The starting design is a nanobody modelled against the MPN domain of the UPF0758 protein CA_C1241 from Clostridium acetobutylicum.

Target sequence: KITSPKEAANLVMEQLRSFNKEHLYVIMLNTKNIVIKISDVSVGSLNSSIVHPREVYVEPILKHAASIILCHNHPSGDPKPSNEDLNITKRLYECSKFIGIELLDHIIIGDGIYISLKEEGLL

Starting nanobody: QVQLQESGGGLVQPGGSLRLSCAASGFTLGDYGMYWVRQAPEKGLEWVSTIIRSGGSTYYKDSVKGRFTVSRDNAKNTLYLQMNSLKPEDAAQYYCATDMEAYSGKEYRGQGTQVTVSS

Predicted complex (target, then binder):
């Protein structure tokens, strides 16, 4: 059960912090915030031309997820959000309203540290 | 009791400046990311600016970038929005806000302060 950004970050920290390229994970949750599945949906630099909403939402739709949390790493170890991170998040948030699967958060993983866009007032 | 109180609004001419304040009580402002939103008549809420809780990064809506500056004084438990070069399109009720429990859906928002820009 995921009830906080820290719990979500801890779930994926060790995998994501070790990658030398950016990976985008989607954590799928049911109505009780229990994890249904975690999928790796993108490898390489995140930008709106590469990260398509259909790639993010296809499996959450099939699994009947109530909500999702996006997580990706910065290989530099610095979790500070880029403008592209914010743009992709906004695009996926707008899609979430249409699809009916809530986007709870986007967590950026550095080297043992993280930033939650929801927690910081950016989502 | 958690409260946010905005102040500093008023009537200014185009090109003028205002400094909004947001006083927090019942919680430590420095523990949270803080943001400003605004609402013009018959429009929805519009995000304006965010300052993360570390204070190291600020973010702005494109239309206000370069004109507005968000800041915080954690010793005074107060958030600020300096608004320069005001335009008629900036006229709105301005609110400060925070999400104290990120996944609970609880947003704390003040009553707002009115900014009016007219020649």
């Amino acid at each position: 059960k995921i009830t906080s950004p820290k719990e979500a970050a801890n779930l994926v920290m060790e995998q994501l912090r070790s990658f030398n390229k950016e990976h985008l994970y989607v954590i799928m949750l049911n109505t009780k915030n229990i994890v249904i599945k975690i999928s790796d949906v993108s490898v390489g630099s995140l930008n709106s031309s590469i990260v398509h909403p259909r790639e993010v939402y296809v499996e959450p739709i099939l699994k009947h997820a109530a909500s999702i949390i996006l997580c990706h790493n910065h290989p530099s170890g610095d979790p500070k959000p880029s403008n592209e991170d914010l743009n992709i998040t906004k695009r996926l948030y707008e899609c979430s309203k249409f699809i009916g699967i809530e986007l709870l958060d986007h967590i950026i993983i550095g080297d043992g540290i993280y930033i939650s866009l929801k927690e910081e007032g950016l989502l | 009791q958690v409260q946010l109180q905005e102040s500093g609004g008023g009537l200014v001419q185009p090109g003028g400046s205002l400094r909004l304040s947001c006083a927090a009580s019942g919680f430590t402002l420095g523990d949270y990311g803080m943001y400003w939103v605004r609402q013009a008549p018959e429009k929805g809420l519009e995000w304006v600016s965010t300052i993360i809780r570390s204070g190291g990064s600020t973010y702005y809506k494109d239309s206000v970038k370069g004109r507005f500056t968000v800041s915080r004084d954690n010793a005074k438990n107060t958030l600020y929005l300096q608004m320069n070069s005001l335009k008629p399109e900036d006229a709105a009720q301005y609110y400060c806000a925070t999400d104290m429990e990120a996944y609970s859906g609880k947003e704390y928002r003040g009553q707002g302060t009115q900014v009016t820009v007219s020649s």

Numbering runs sequentially along each chain, without an antibody scheme. The binder gathers around the target's C-terminal end: Y35 in CDR1 and T50, I52 and R53 in CDR2 meet target residues E119 to L122, while binder Y59 rests on target L86 and L122. In CDR3, D99 pairs with target K118, and A102 and Y103 reach the target's N-terminal segment. All structures are predicted, and every outcome comes from comparing computed interfaces, with nothing measured.

## Mutant 1: Y59W

Y59W enlarges the CDR2 ring that lies against target L86 and L122. The mutant underperforms in silico against the parent, meaning the best design so far. It has no reliable placement, possibly because the indole is too bulky.

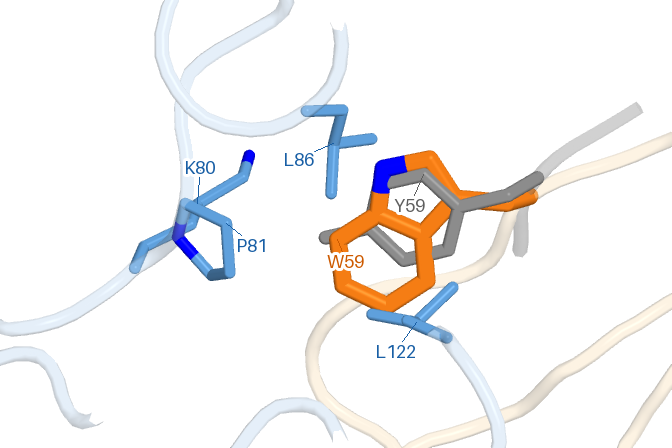
Y59W is shown with the old side chain in gray, the new in orange, and target K80, P81, L86 and L122 in blue. Here and below, any dashes link polar atoms that lie close in one sampled model; only those that persist from model to model count as bonds in the text.

## Mutant 2: M34D

M34D puts an acid in place of a CDR1 methionine that only grazes target E120. The result is a predicted gain, and this mutant becomes the parent. D34 is equally peripheral, but binder T50 shifts its hydrogen bond from the backbone of target G121 to that of E120, while binder Y35 and W47 gain packing on target E120 and L122, respectively. The benefit therefore seems indirect.

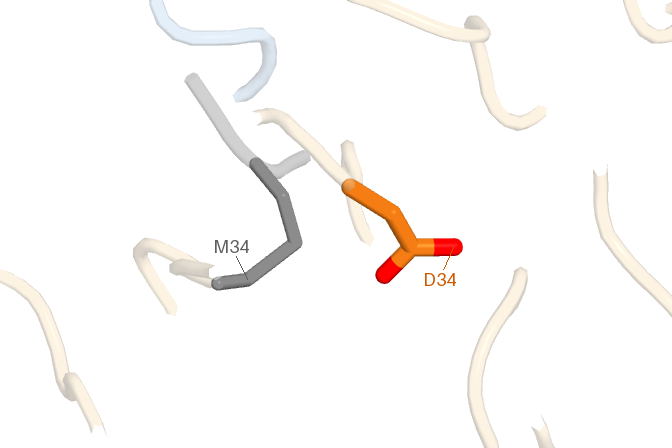
M34D is shown with no target residue near enough to draw.

## Mutant 3: Y59W

Y59W is now made in the new parent, where the tyrosine contacts target P81, L86 and L122 and hydrogen-bonds to the P81 backbone. A large predicted loss follows, with no dependable pose. Tryptophan lacks the hydroxyl and probably fits this surface poorly.

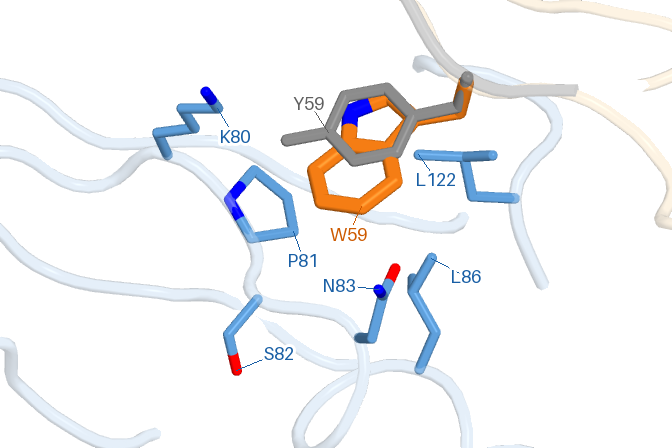
Y59W is overlaid on the parent's pose, near target P81, N83, L86 and L122.

## Mutant 4: Y32N

Y32N swaps a CDR1 ring, in marginal contact with target E119 and E120, for a small amide. This mutant underperforms in silico. N32 remains marginal, the backbone of binder G33 gains hydrogen bonds to both glutamates, and binder T50 loses its packing on E120. These mixed changes do not explain the loss.

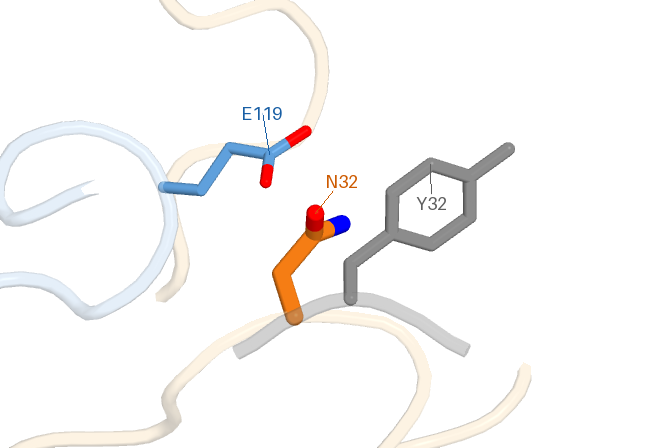
Y32N appears beside target E119.

## Mutant 5: T50Q

Binder T50 hydrogen-bonds to the backbone of target E120 and sits against E120 and L122; T50Q lengthens this polar side chain. The predicted loss is large, and the binder's placement becomes uncertain. Glutamine likely overshoots a backbone that threonine reaches comfortably.

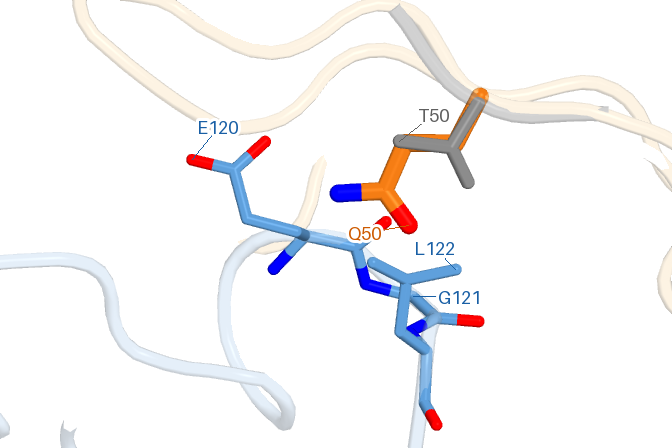
T50Q is laid onto the parent's pose, with target E120, G121 and L122.

## Mutant 6: Y35F

Y35F removes the hydroxyl from a CDR1 ring resting on target E120 and G121. The prediction is essentially unchanged, and the parent is kept. Phenylalanine preserves both contacts, suggesting that the ring does the work here.

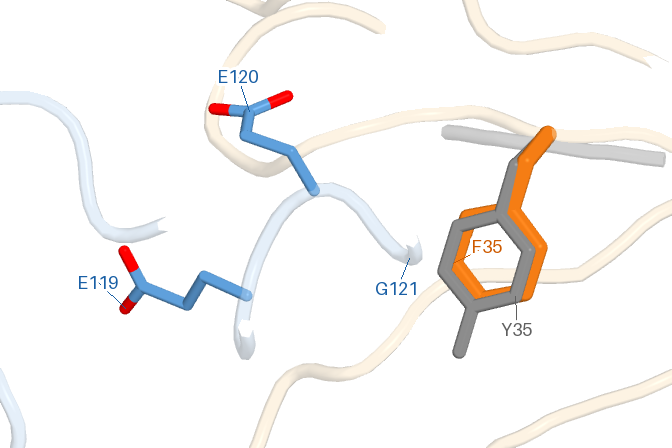
Y35F is drawn with target E119, E120 and G121.

## Mutant 7: A102N

A102N introduces an amide where a CDR3 methyl group nestles among target P5, K118 and E119. The mutant underperforms badly in silico. N102 merely brushes target T3 and P5, although binder D99 gains a salt bridge to target K118 and binder Y103 a backbone hydrogen bond to target T3. The niche appears too tight for asparagine.

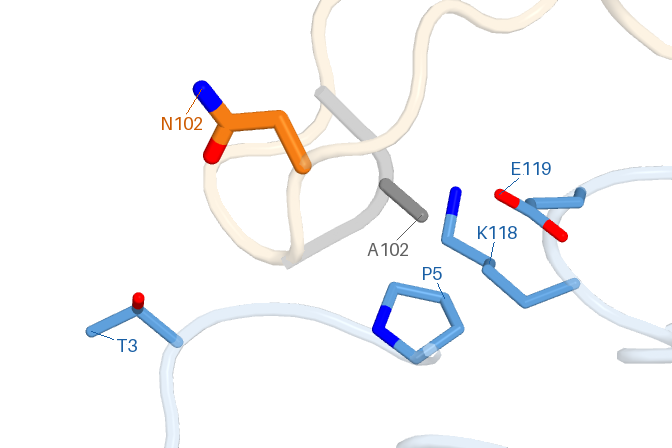
A102N is shown among target T3, P5, K118 and E119.

## Mutant 8: R53L

R53L replaces a CDR2 arginine that forms a salt bridge with target E119, lies against Y114, and hydrogen-bonds to the Y114 backbone and, through its own backbone, to E120. The edit brings a predicted loss. Leucine retains only a glancing contact with target E120, presumably lacking both the reach and the charge for this acidic patch.

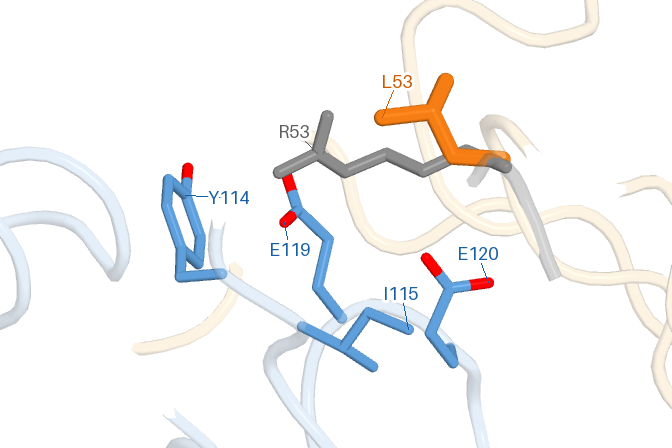
R53L appears with target Y114, I115, E119 and E120.

## Mutant 9: Y103L

In CDR3, Y103 contacts target I2, T3, S4, P5, I69, L104 and D105, and hydrogen-bonds to D105. Y103L makes it aliphatic. In silico the mutant falls far behind the parent and has no trustworthy pose. Leucine cannot supply the hydrogen bond and probably underfills the pocket.

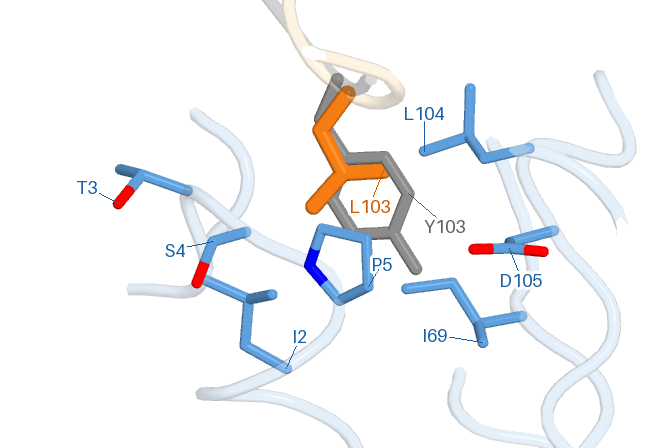
Y103L is shown with target I2 to P5, I69, L104 and D105.

## Mutant 10: G33K

G33K adds a long, positive side chain to a CDR1 glycine that skims target E119 and E120. A heavy predicted loss results, and the complex cannot be placed with confidence. Despite the nearby acids, there may simply be no room for lysine.

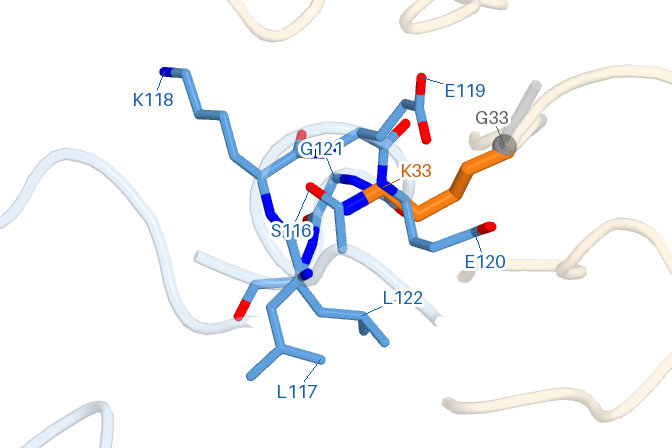
G33K is overlaid on the parent's pose, against target S116 to L122.

## Mutant 11: Y103F

Y103F keeps the binder ring that lies against the target's N-terminal segment but deletes the hydroxyl, the likely partner of target D105. The mutant underperforms by a wide margin in silico, with no reliable pose. Unlike that of binder Y35, this hydroxyl appears to anchor the interface.

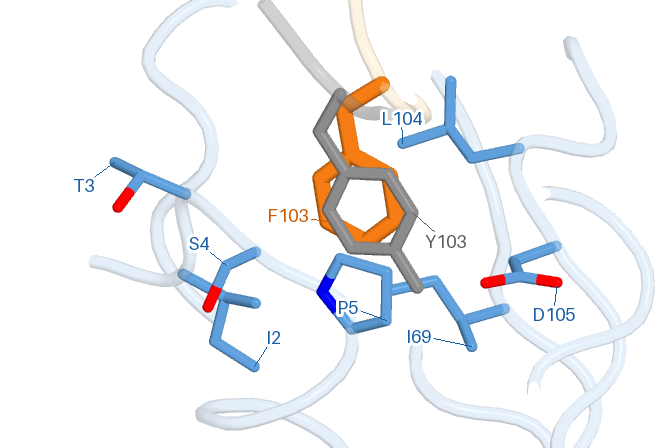
Y103F is drawn among target I2 to P5, I69, L104 and D105.

## Mutant 12: G33H

G33H places an imidazole on the binder glycine bordering target E119 and E120. The predicted loss is again large and the pose uncertain. That two different side chains fare alike suggests a need for glycine's small size or backbone freedom.

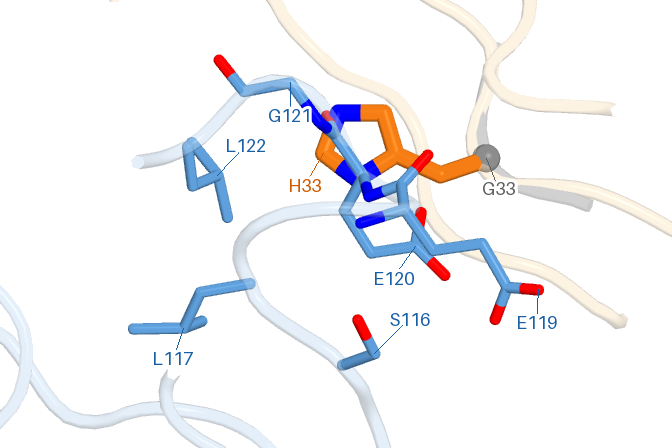
G33H is laid onto the parent's pose, near target S116, L117 and E119 to L122.

## Mutant 13: D99N

D99N neutralizes a CDR3 aspartate that, in the parent, rests against target E119. The mutant outperforms in silico and is carried forward. N99 keeps that contact and adds a hydrogen bond to the backbone of target K118. The amide can donate to a carbonyl, as a carboxylate cannot, and probably also relieves repulsion from the glutamate.

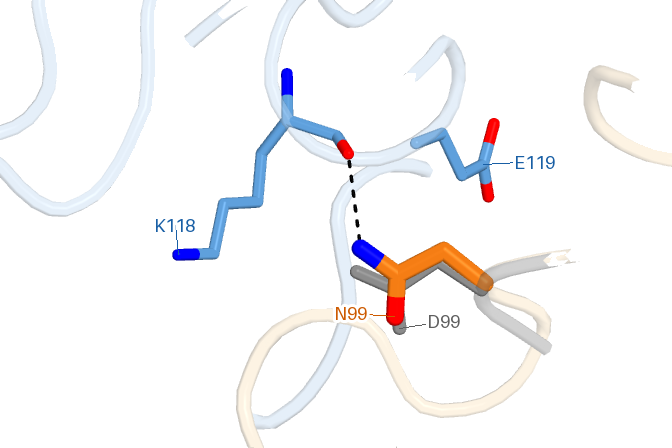
D99N appears beside target K118 and E119.

## Mutant 14: A102Y

A102Y sets an aromatic ring where the binder's alanine meets target P5, K118 and E119. The outcome is a steep predicted loss, without a credible placement. Together with A102N, this points to a site that admits only a small residue.

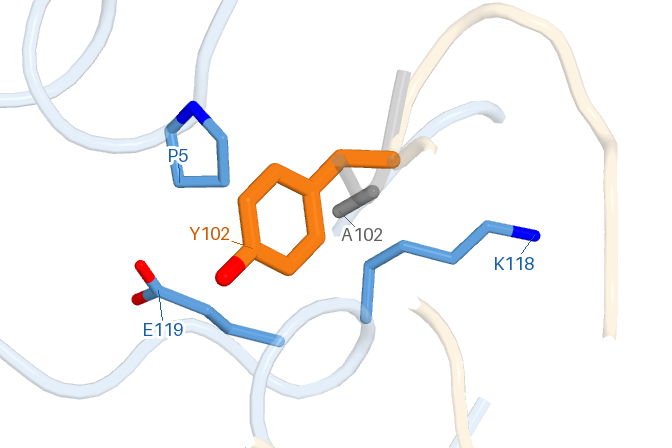
A102Y is shown with target P5, K118 and E119.

## Mutant 15: N99I

N99I substitutes a branched hydrocarbon for the binder amide that bonds to the target K118 backbone and touches E119. It underperforms sharply in silico. Isoleucine only grazes target K118, E119 and G121. Binder R53 trades its contacts with target Y114 for new ones with E120, on which binder Y35 stops packing. Position 99 seems to need a compact polar group.

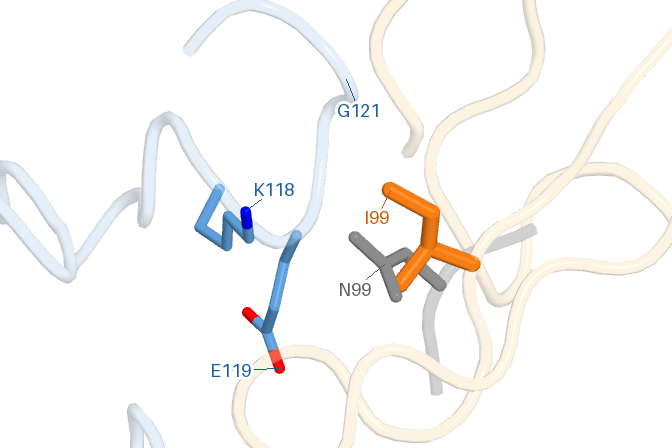
N99I is drawn with target K118, E119 and G121.

## Mutant 16: Y103D

Y103D exchanges the binder tyrosine lodged by target P5, I69 and D105 for a short acid. The predicted loss is severe. D103 keeps only faint contact with target T3 and S4, and binder R53 leaves target Y114, despite new hydrogen bonds elsewhere to target E120 and G121. Aspartate likely leaves the pocket empty and may repel target D105.

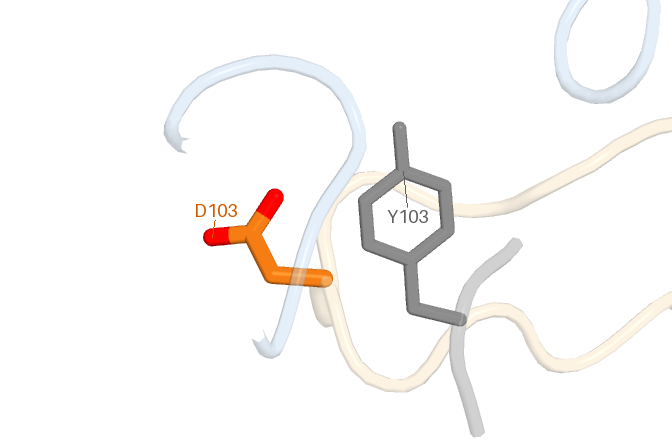
Y103D is shown with the parent laid onto the new pose and no target residue close enough to draw.

## Mutant 17: S54I

S54I gives a larger, nonpolar side chain to a CDR2 position that scarcely reaches target I115. This yields a predicted gain and a new parent. I54 packs against target I113 and I115, plausibly covering a hydrophobic patch that serine leaves exposed.

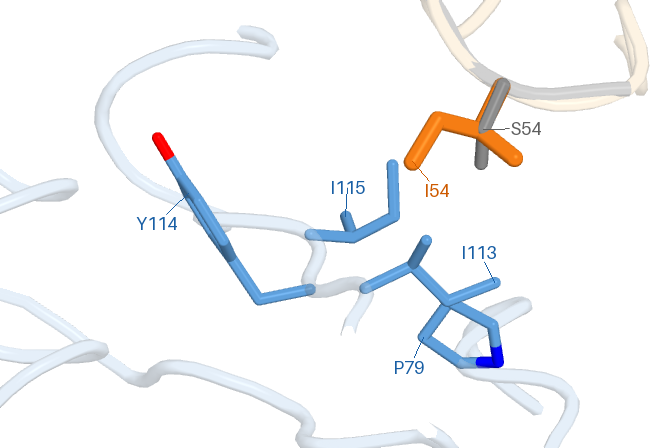
S54I appears with target P79, I113, Y114 and I115.

## Mutant 18: I54P

I54P converts the binder isoleucine lying on target I113 and I115 to proline. The mutant greatly underperforms in silico. Proline keeps the I115 contact but loses I113, while binder R53 gains a salt bridge to target E120. Shorter reach and a constrained loop backbone may both contribute.

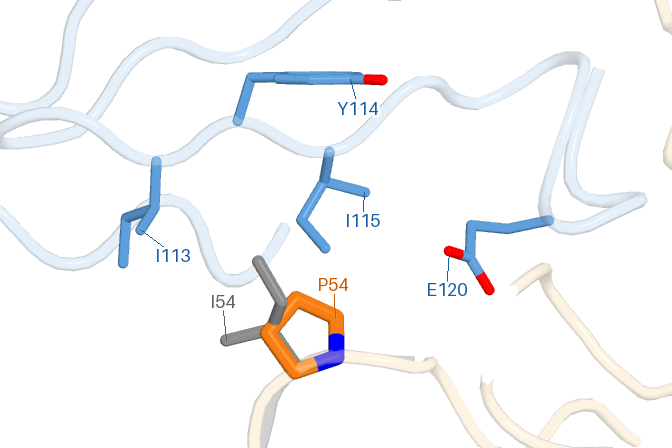
I54P is shown beside target I113, Y114, I115 and E120.

## The resulting design

The best design is M34D+S54I+D99N, which far outperforms the start in silico and has a confidently predicted interface.

Final nanobody: QVQLQESGGGLVQPGGSLRLSCAASGFTLGDYGDYWVRQAPEKGLEWVSTIIRIGGSTYYKDSVKGRFTVSRDNAKNTLYLQMNSLKPEDAAQYYCATNMEAYSGKEYRGQGTQVTVSS

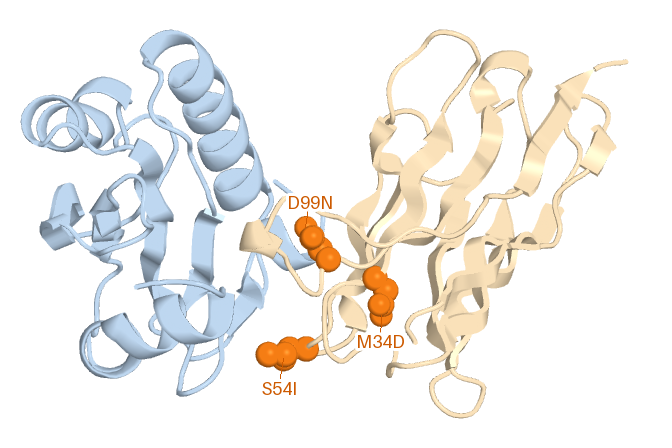
The whole complex is shown with the target in pale blue, the binder in pale orange, and the side chains from M34D+S54I+D99N as orange spheres.

The predictions favor a binder that holds both ends of the target domain. At the N-terminal pocket they call for tyrosine at binder position 103, with both its ring and its hydroxyl. Along the C-terminal stretch they prefer short polar side chains that bond to the target backbone, T50 and N99, with R53 pairing with target E119 and an aromatic ring, tyrosine or phenylalanine, at 35. On the flanks, binder I54 covers target I113 and I115, and binder Y59 spans target P81, L86 and L122. Aspartate at binder position 34 and tyrosine at 32 are also favored, for less clear reasons.

The predictions argue against added bulk at binder positions 33, 50, 59 and 102, aliphatic replacements at 53 and 99, proline at 54, and every tested substitute for Y103.